The target is the single-stranded DNA binding protein from Nitzschia.

Target sequence: MVKINLFSGSIKILEDSYHSLVTKDYKIIIAPASIIYQKQCKQISIIVWKHLEYQKHLKDRFFVSNKYLLVEGYLSFKNQAIISNMPKKKKHLVLKITKAYEIYKPF

Starting minibinder sequence: EKYENFNDKELEIIFSPRFIKAVLNIAEEFLEEVKEEGDDDGDDDEYKDVLKQILDLAKMLLETNPDNPELIKIVEKLKSLEQ

All structures and binding effects here are predictions, not measurements, and may be mistaken.

Q: In round 1, the parent is the starting design. What comes of mutating its glutamate 46 to serine and glutamate 63 to glutamine?

A: Predicted binding is essentially unchanged, so the parent stays. Both positions lie in the binder's second helix. Ser46 still rests against target Lys91, but loses the salt bridge and backbone hydrogen bond to it, along with contact with target Lys89. Gln63 only grazes target Gln40, to which Glu63 forms a hydrogen bond. These polar links appear dispensable.

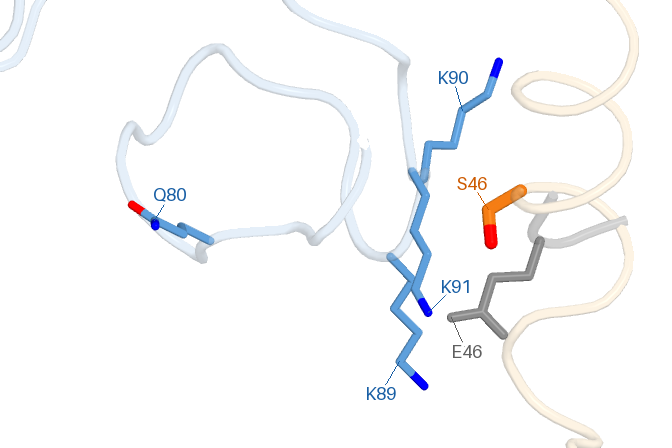
Glutamate 46 to serine near target Lys89 and Lys91, with the old side chain gray, the new one orange and target residues blue. Dashes in these pictures mark polar contacts in a single prediction; the text follows the consensus of the predictions, so the two can differ.

Q: Round 2 changes binder glutamate 4 to isoleucine, serine 16 to tryptophan and glutamine 53 to methionine. How does the design fare?

A: It is predicted to bind about as well as the parent, which is retained. Ile4, in the opening loop, gives up contact with target Tyr104. In the first helix, Trp16 trades a hydrogen bond to target Tyr37 for packing against Tyr37 and Gln38. In the second, Met53 loses a hydrogen bond to the backbone of target Leu93 but reaches target Ile44. The added packing may simply offset the losses.

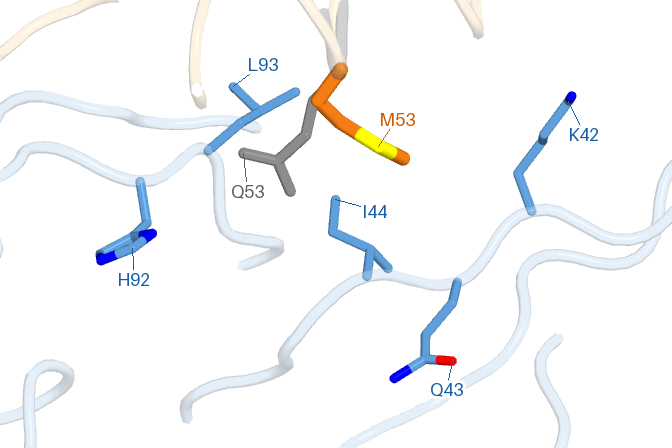
Glutamine 53 to methionine, beside target Ile44, His92 and Leu93.

Q: What happens in round 3, with binder phenylalanine 15 to tyrosine, arginine 18 to alanine and asparagine 25 to threonine?

A: Predicted binding hardly moves, and these first-helix mutations are set aside. Tyr15 stays against target Ser8 and exchanges target Leu70 for Gly9. Ala18 loses arginine's hydrogen bond to target Ser8 and salt bridge to target Glu72. Thr25 lies against target Ile4 and Asn5 instead of bonding to the Ile4 backbone. The binder's Arg18 seems less important than its contacts suggest.

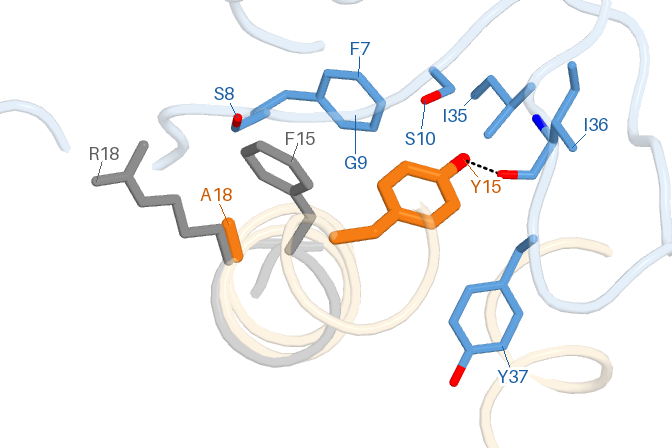
Phenylalanine 15 to tyrosine and arginine 18 to alanine, with target Phe7, Ser8 and Gly9.

Q: Round 4 mutates binder glutamate 4 to asparagine, phenylalanine 30 to alanine and glutamate 33 to aspartate. What is the effect?

A: The result is a comparable predicted binder, and the parent stands. Each shorter side chain keeps its partners: Asn4 touches target Tyr104, Ala30 and Asp33 touch target Phe77, and Asp33 preserves the salt bridge to target Lys78. A large ring at binder position 30 therefore looks optional.

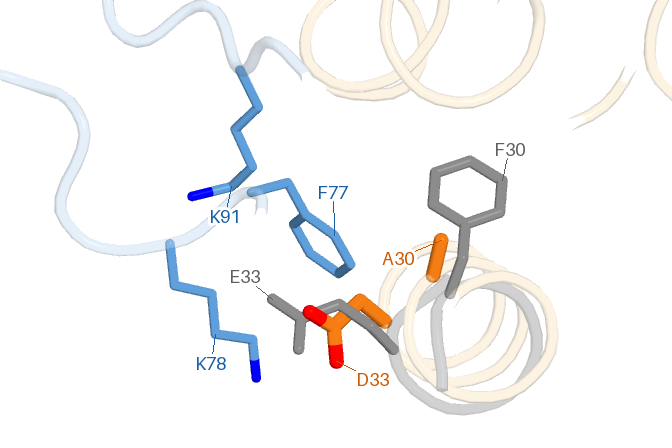
Glutamate 33 to aspartate and phenylalanine 30 to alanine, near target Phe77, Lys78 and Lys91.

Q: How does the binder respond in round 5 to glutamate 12 to glutamine and glutamine 53 to glutamate?

A: Predicted binding stays about level, so neither mutation is kept. Gln12, in the first helix, retains its contacts with target Tyr37 and Gln38 and adds a hydrogen bond to the backbone of target Ile36. Glu53 holds on to target Leu93 and adds a hydrogen bond to target His92. Such bonds may gain little because they replace bonds to water.

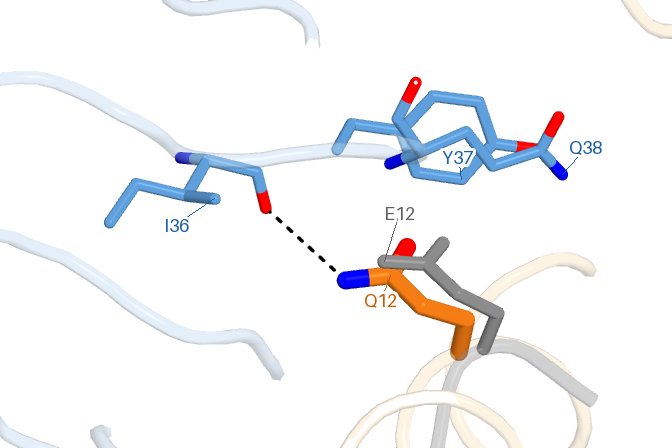
Glutamate 12 to glutamine, alongside target Ile36, Tyr37 and Gln38.

Q: Round 6 combines binder phenylalanine 15 to aspartate, glutamine 53 to isoleucine and threonine 64 to phenylalanine. What follows?

A: Predicted binding is reduced, and the parent remains. Phe15 lies against target Ser8 and Leu70, whereas Asp15 finds no lasting partner. Ile53 and Phe64 keep their packing but lose hydrogen bonds to target Leu93 and Tyr37, respectively. Since tyrosine is tolerated at position 15, swapping the ring for a small charged group is a plausible cause, though the other mutations may contribute.

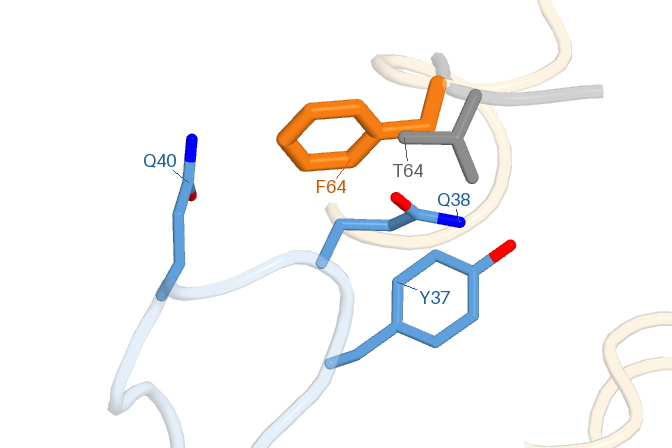
Threonine 64 to phenylalanine, next to target Tyr37, Gln38 and Gln40.

Q: In round 7, the binder mutations are alanine 22 to phenylalanine, glutamate 33 to tryptophan and tyrosine 47 to aspartate. What is the outcome?

A: This is a far poorer predicted binder, and it is dropped. In the parent, Ala22 sits against target Phe7, Glu33 pairs with target Lys78, and Tyr47 leans on target Phe77 and Lys91. The mutant cannot be placed reliably on the target, so its contacts are unknown. Crowding at position 22 or loss of the ring at 47 could be responsible, but neither is tested alone.

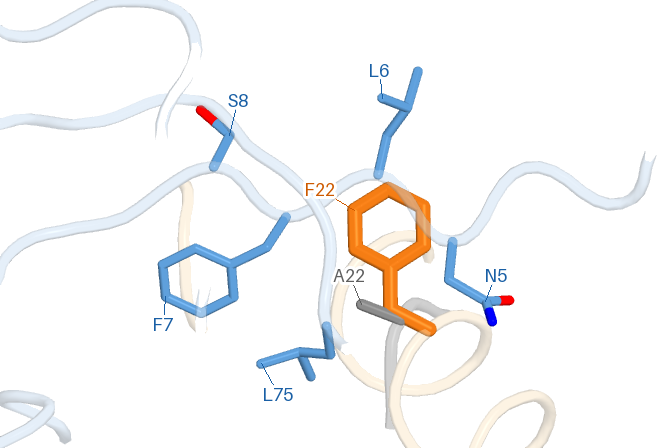
Alanine 22 to phenylalanine, with target Leu6, Phe7 and Leu75.

Q: What does round 8 bring, with binder aspartate 45 to asparagine and tyrosine 47 to phenylalanine?

A: There is little change in predicted binding, and the parent carries on. Position 45, in the second helix, only brushes target Lys90 with either side chain. Phe47 meets target Phe77 and Lys91 just as tyrosine does, which suggests that the hydroxyl is unnecessary.

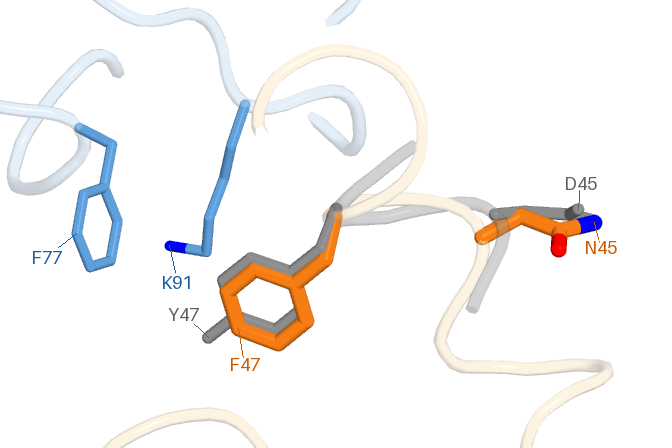
Tyrosine 47 to phenylalanine and aspartate 45 to asparagine, with target Phe77 and Lys91.

Q: Round 9 pairs binder glutamate 33 to tryptophan with glutamine 53 to glutamate. How does it compare with the parent?

A: The two are predicted to bind similarly, so the parent is kept. Trp33 replaces the salt bridge to target Lys78 with packing across target Phe77, Lys78 and Lys91, while binder Glu46 loses its polar links to Lys91. Glu53 again bonds to target His92. Tolerance of Trp33 here points toward positions 22 and 47 as the trouble in round 7.

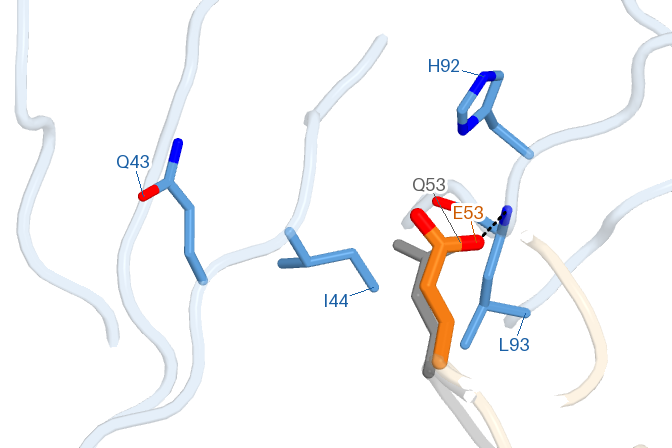
Glutamine 53 to glutamate, near target Ile44, His92 and Leu93.

Q: What results in round 10 from binder phenylalanine 19 to methionine, isoleucine 26 to lysine and glutamine 53 to serine?

A: The design is predicted to bind worse and is discarded. Met19 touches the same target residues as the ring it replaces, Phe7, Ile35 and Tyr37, but may fit them less snugly. Lys26 bonds to the backbone of target Leu75, yet brings a charge to the nonpolar patch of Leu75 and Phe77. Ser53 loses the hydrogen bond to target Leu93, and binder Glu29 and Glu33 come away from Phe77. Disturbed hydrophobic packing is a reasonable inference, with no single mutation shown to cause it.

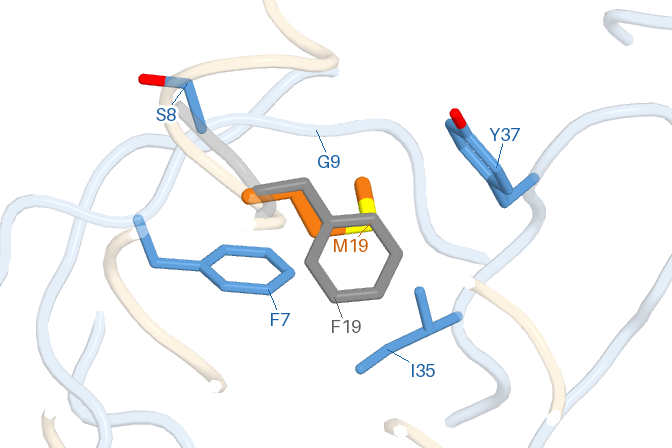
Phenylalanine 19 to methionine, among target Phe7, Ile35 and Tyr37.

Q: Round 11 takes binder tyrosine 47 to valine and methionine 60 to asparagine. What does that do?

A: Predicted binding is sharply reduced, and the parent stays. No dependable model of this complex emerges. In the parent, Tyr47 covers target Phe77 and Lys91, while Met60 spans target Tyr37, Gln40 and Lys42. Shortening both may loosen the second helix at each end. As in round 7, a large drop accompanies loss of the ring at 47, but Asn60 could also be the cause.

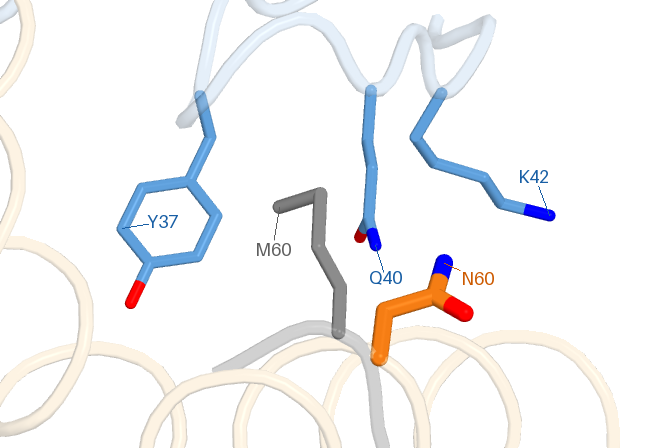
Methionine 60 to asparagine, with target Tyr37, Gln40 and Lys42.

Q: How do binder aspartate 8 to glutamate and glutamate 46 to tyrosine play out in round 12?

A: They leave predicted binding much the same and are not adopted. Glu8, early in the first helix, loses contact with target Phe107. Tyr46 cannot form the salt bridge to target Lys91, but keeps the backbone hydrogen bond and the packing against target Lys89 and Lys91. As in round 1, the charge at 46 seems unneeded.

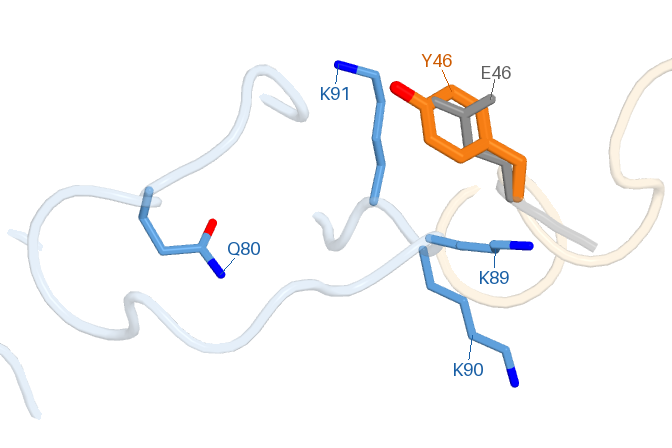
Glutamate 46 to tyrosine, beside target Lys89, Lys90 and Lys91.

Q: Round 13 changes binder serine 16 to threonine and isoleucine 26 to valine. What is the result?

A: Predicted binding is improved, and this design becomes the parent. Thr16 keeps serine's hydrogen bond to target Tyr37 and, with an extra methyl group, also presses against it. Val26 retains target Leu75 and Phe77 and, despite being smaller, gains target Leu93. Binder Thr64 loses its hydrogen bond to Tyr37. The first helix may now fit more closely, though the credit cannot be divided between the mutations.

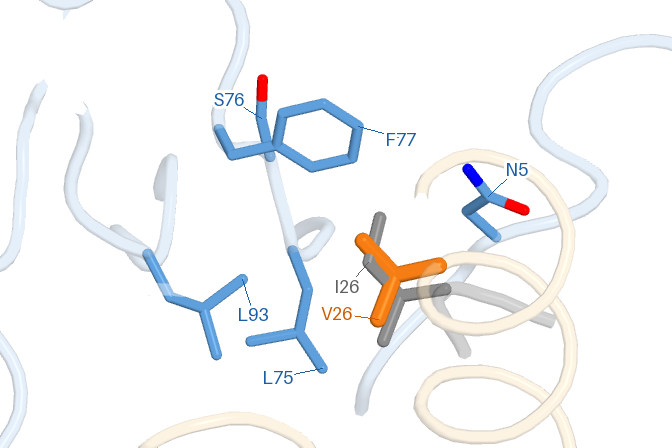
Isoleucine 26 to valine, among target Leu75, Phe77 and Leu93.

Q: On this parent, what comes of lysine 2 to phenylalanine and glutamine 53 to glutamate in round 14?

A: The mutant is a similar predicted binder and is not carried forward. Neither side chain at loop position 2 engages the target consistently. Glu53 adds its hydrogen bond to target His92 while retaining target Leu93, again without evident benefit.

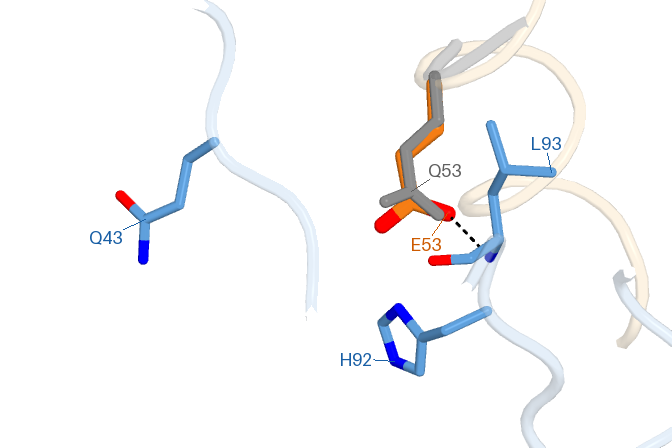
Glutamine 53 to glutamate, with target Gln43, His92 and Leu93.

Q: Round 15 tries binder lysine 2 to phenylalanine, tyrosine 3 to tryptophan and glutamine 53 to glutamate. How does it fare?

A: Predicted binding is practically unchanged, leaving the parent in place. The parent's Tyr3 lies against target Leu70 and Tyr101 and hydrogen-bonds to target Glu72, whereas Trp3 keeps only Leu70. Phe2 and Glu53 behave as in round 14. The lost loop contacts apparently count for little.

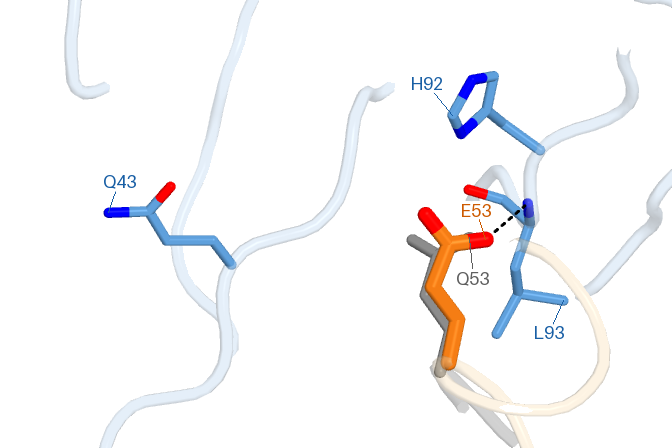
Target Gln43, His92 and Leu93 around the binder mutation glutamine 53 to glutamate.

Q: What about round 16, with binder tyrosine 3 to tryptophan, lysine 21 to arginine and glutamine 53 to glutamate?

A: This design is predicted to bind much like the parent, which stays. Here Trp3 reaches target Leu70, Glu72 and Tyr101, though without tyrosine's hydrogen bond. Arg21, in the first helix, loses lysine's faint contact with target Ile4, and Glu53 bonds to target His92 as before. Whether Trp3 packs broadly or narrowly seems to matter little.

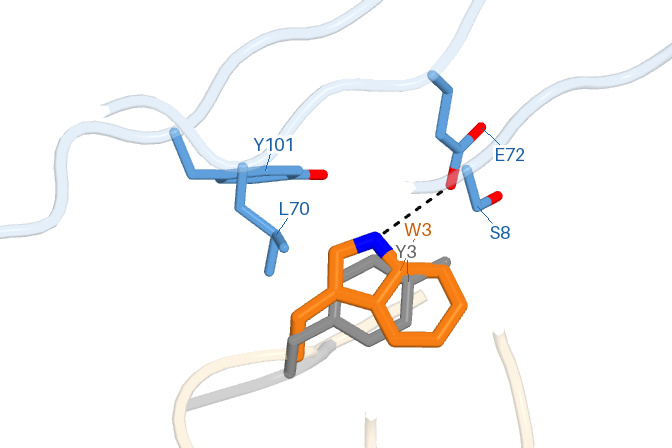
Tyrosine 3 to tryptophan, near target Leu70, Glu72 and Tyr101.

Q: Round 17 mutates binder tyrosine 3 to lysine and aspartate 56 to glutamate. What happens?

A: Predicted binding holds roughly steady, and the parent is retained. Lys3 lets go of target Leu70, Glu72 and Tyr101. In the second helix, Glu56 only skims target Lys42, with which Asp56 forms a salt bridge. That both sets of contacts can go suggests neither anchors the complex.

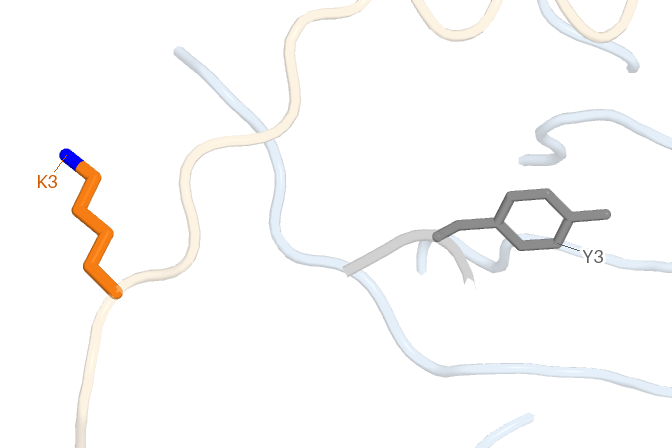
Tyrosine 3 to lysine, with the old binder overlaid on the new pose and no target residue near enough to draw.

Q: In round 18, what is the effect of binder glutamate 12 to proline, alanine 22 to arginine and aspartate 45 to leucine?

A: The design is predicted to bind far worse and is rejected. The binder shifts on the target. Pro12 loses the hydrogen bond to target Gln38, and Arg22 lies against target Leu6 and Leu75 instead of Phe7. Leu45 has no stable partner, and binder Phe15 leaves target Ser8 and Gly9. Both bulky replacements of Ala22 coincide with large drops, suggesting limited room there, although proline may also distort the first helix.

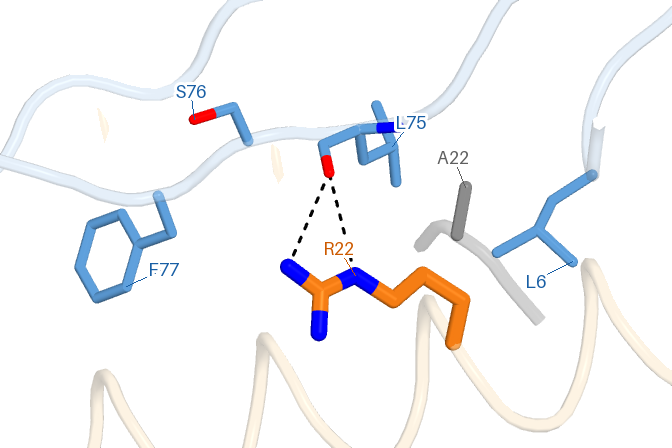
Alanine 22 to arginine near target Leu6, Leu75 and Phe77, with the old binder overlaid on the new pose.

Q: Round 19 changes binder glutamate 1 to asparagine, lysine 21 to arginine and valine 50 to alanine. How does it compare?

A: It is a better predicted binder and becomes the parent. Ala50, in the second helix, gives up target Phe77, keeps target Lys91 and His92, and gains a backbone-to-backbone hydrogen bond with Lys91. Its small size may allow a closer approach, and binder Glu33 also gains a salt bridge to Lys91. Asn1 still touches target Tyr101, now joined by binder Lys2, which sits near the like charge of target Lys99. Arg21 only grazes target Asn5 and brings no evident gain in round 16, so the other mutations are likelier causes, though neither is isolated.

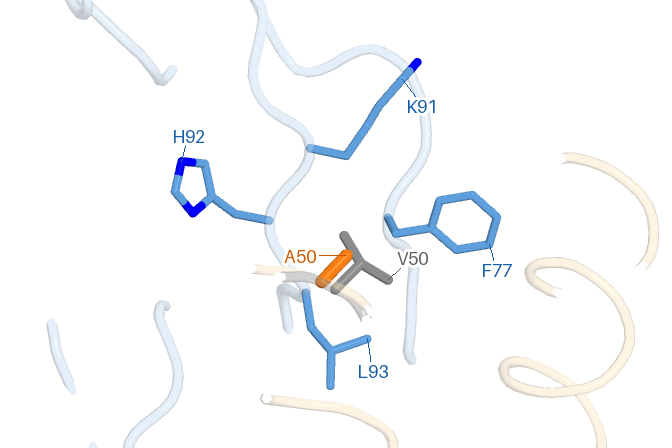
Valine 50 to alanine, beside target Phe77, Lys91 and His92.

The round 19 design is the best overall and is predicted to bind far better than the starting design. It carries serine 16 to threonine and isoleucine 26 to valine, followed by glutamate 1 to asparagine, lysine 21 to arginine and valine 50 to alanine.

Final sequence: NKYENFNDKELEIIFTPRFIRAVLNVAEEFLEEVKEEGDDDGDDDEYKDALKQILDLAKMLLETNPDNPELIKIVEKLKSLEQ

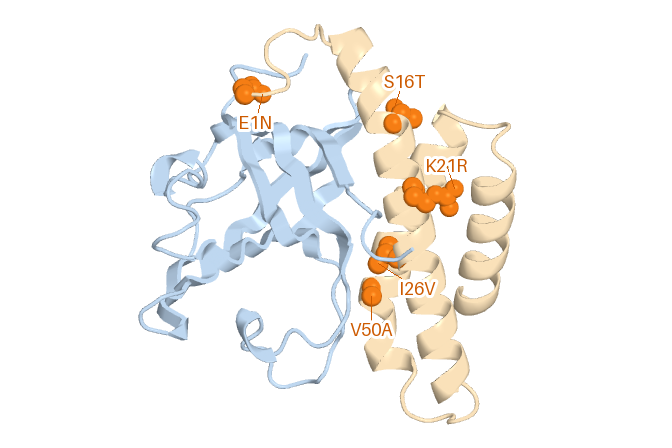
The final complex, with the target pale blue, the binder pale orange and side chains that differ from the start as orange spheres.

For this target, the predictions favor closely fitted, largely nonpolar packing from two helices, although every preference is inferred from mutations made in groups. On the binder's first helix, they favor an aromatic ring at 15 beside target Ser8, phenylalanine at 19 against target Phe7, Ile35 and Tyr37, and a small alanine at 22 over Phe7. Threonine at 16 offers target Tyr37 both a hydrogen bond and packing, while valine at 26 suits target Leu75, Phe77 and Leu93. On the second helix, they favor tyrosine or phenylalanine at 47 and alanine at 50, both against target Lys91, with methionine at 60 across target Tyr37, Gln40 and Lys42.

Binder positions 3, 4, 33 and 46 accept varied side chains, and extra hydrogen bonds from 12 or 53 bring no clear predicted gain. The changes to avoid are those most suspect in the poorer predicted binders: bulk at 22, charge at 15 or 26, loss of the ring at 19 or 47, a short polar residue at 60, and proline within the first helix.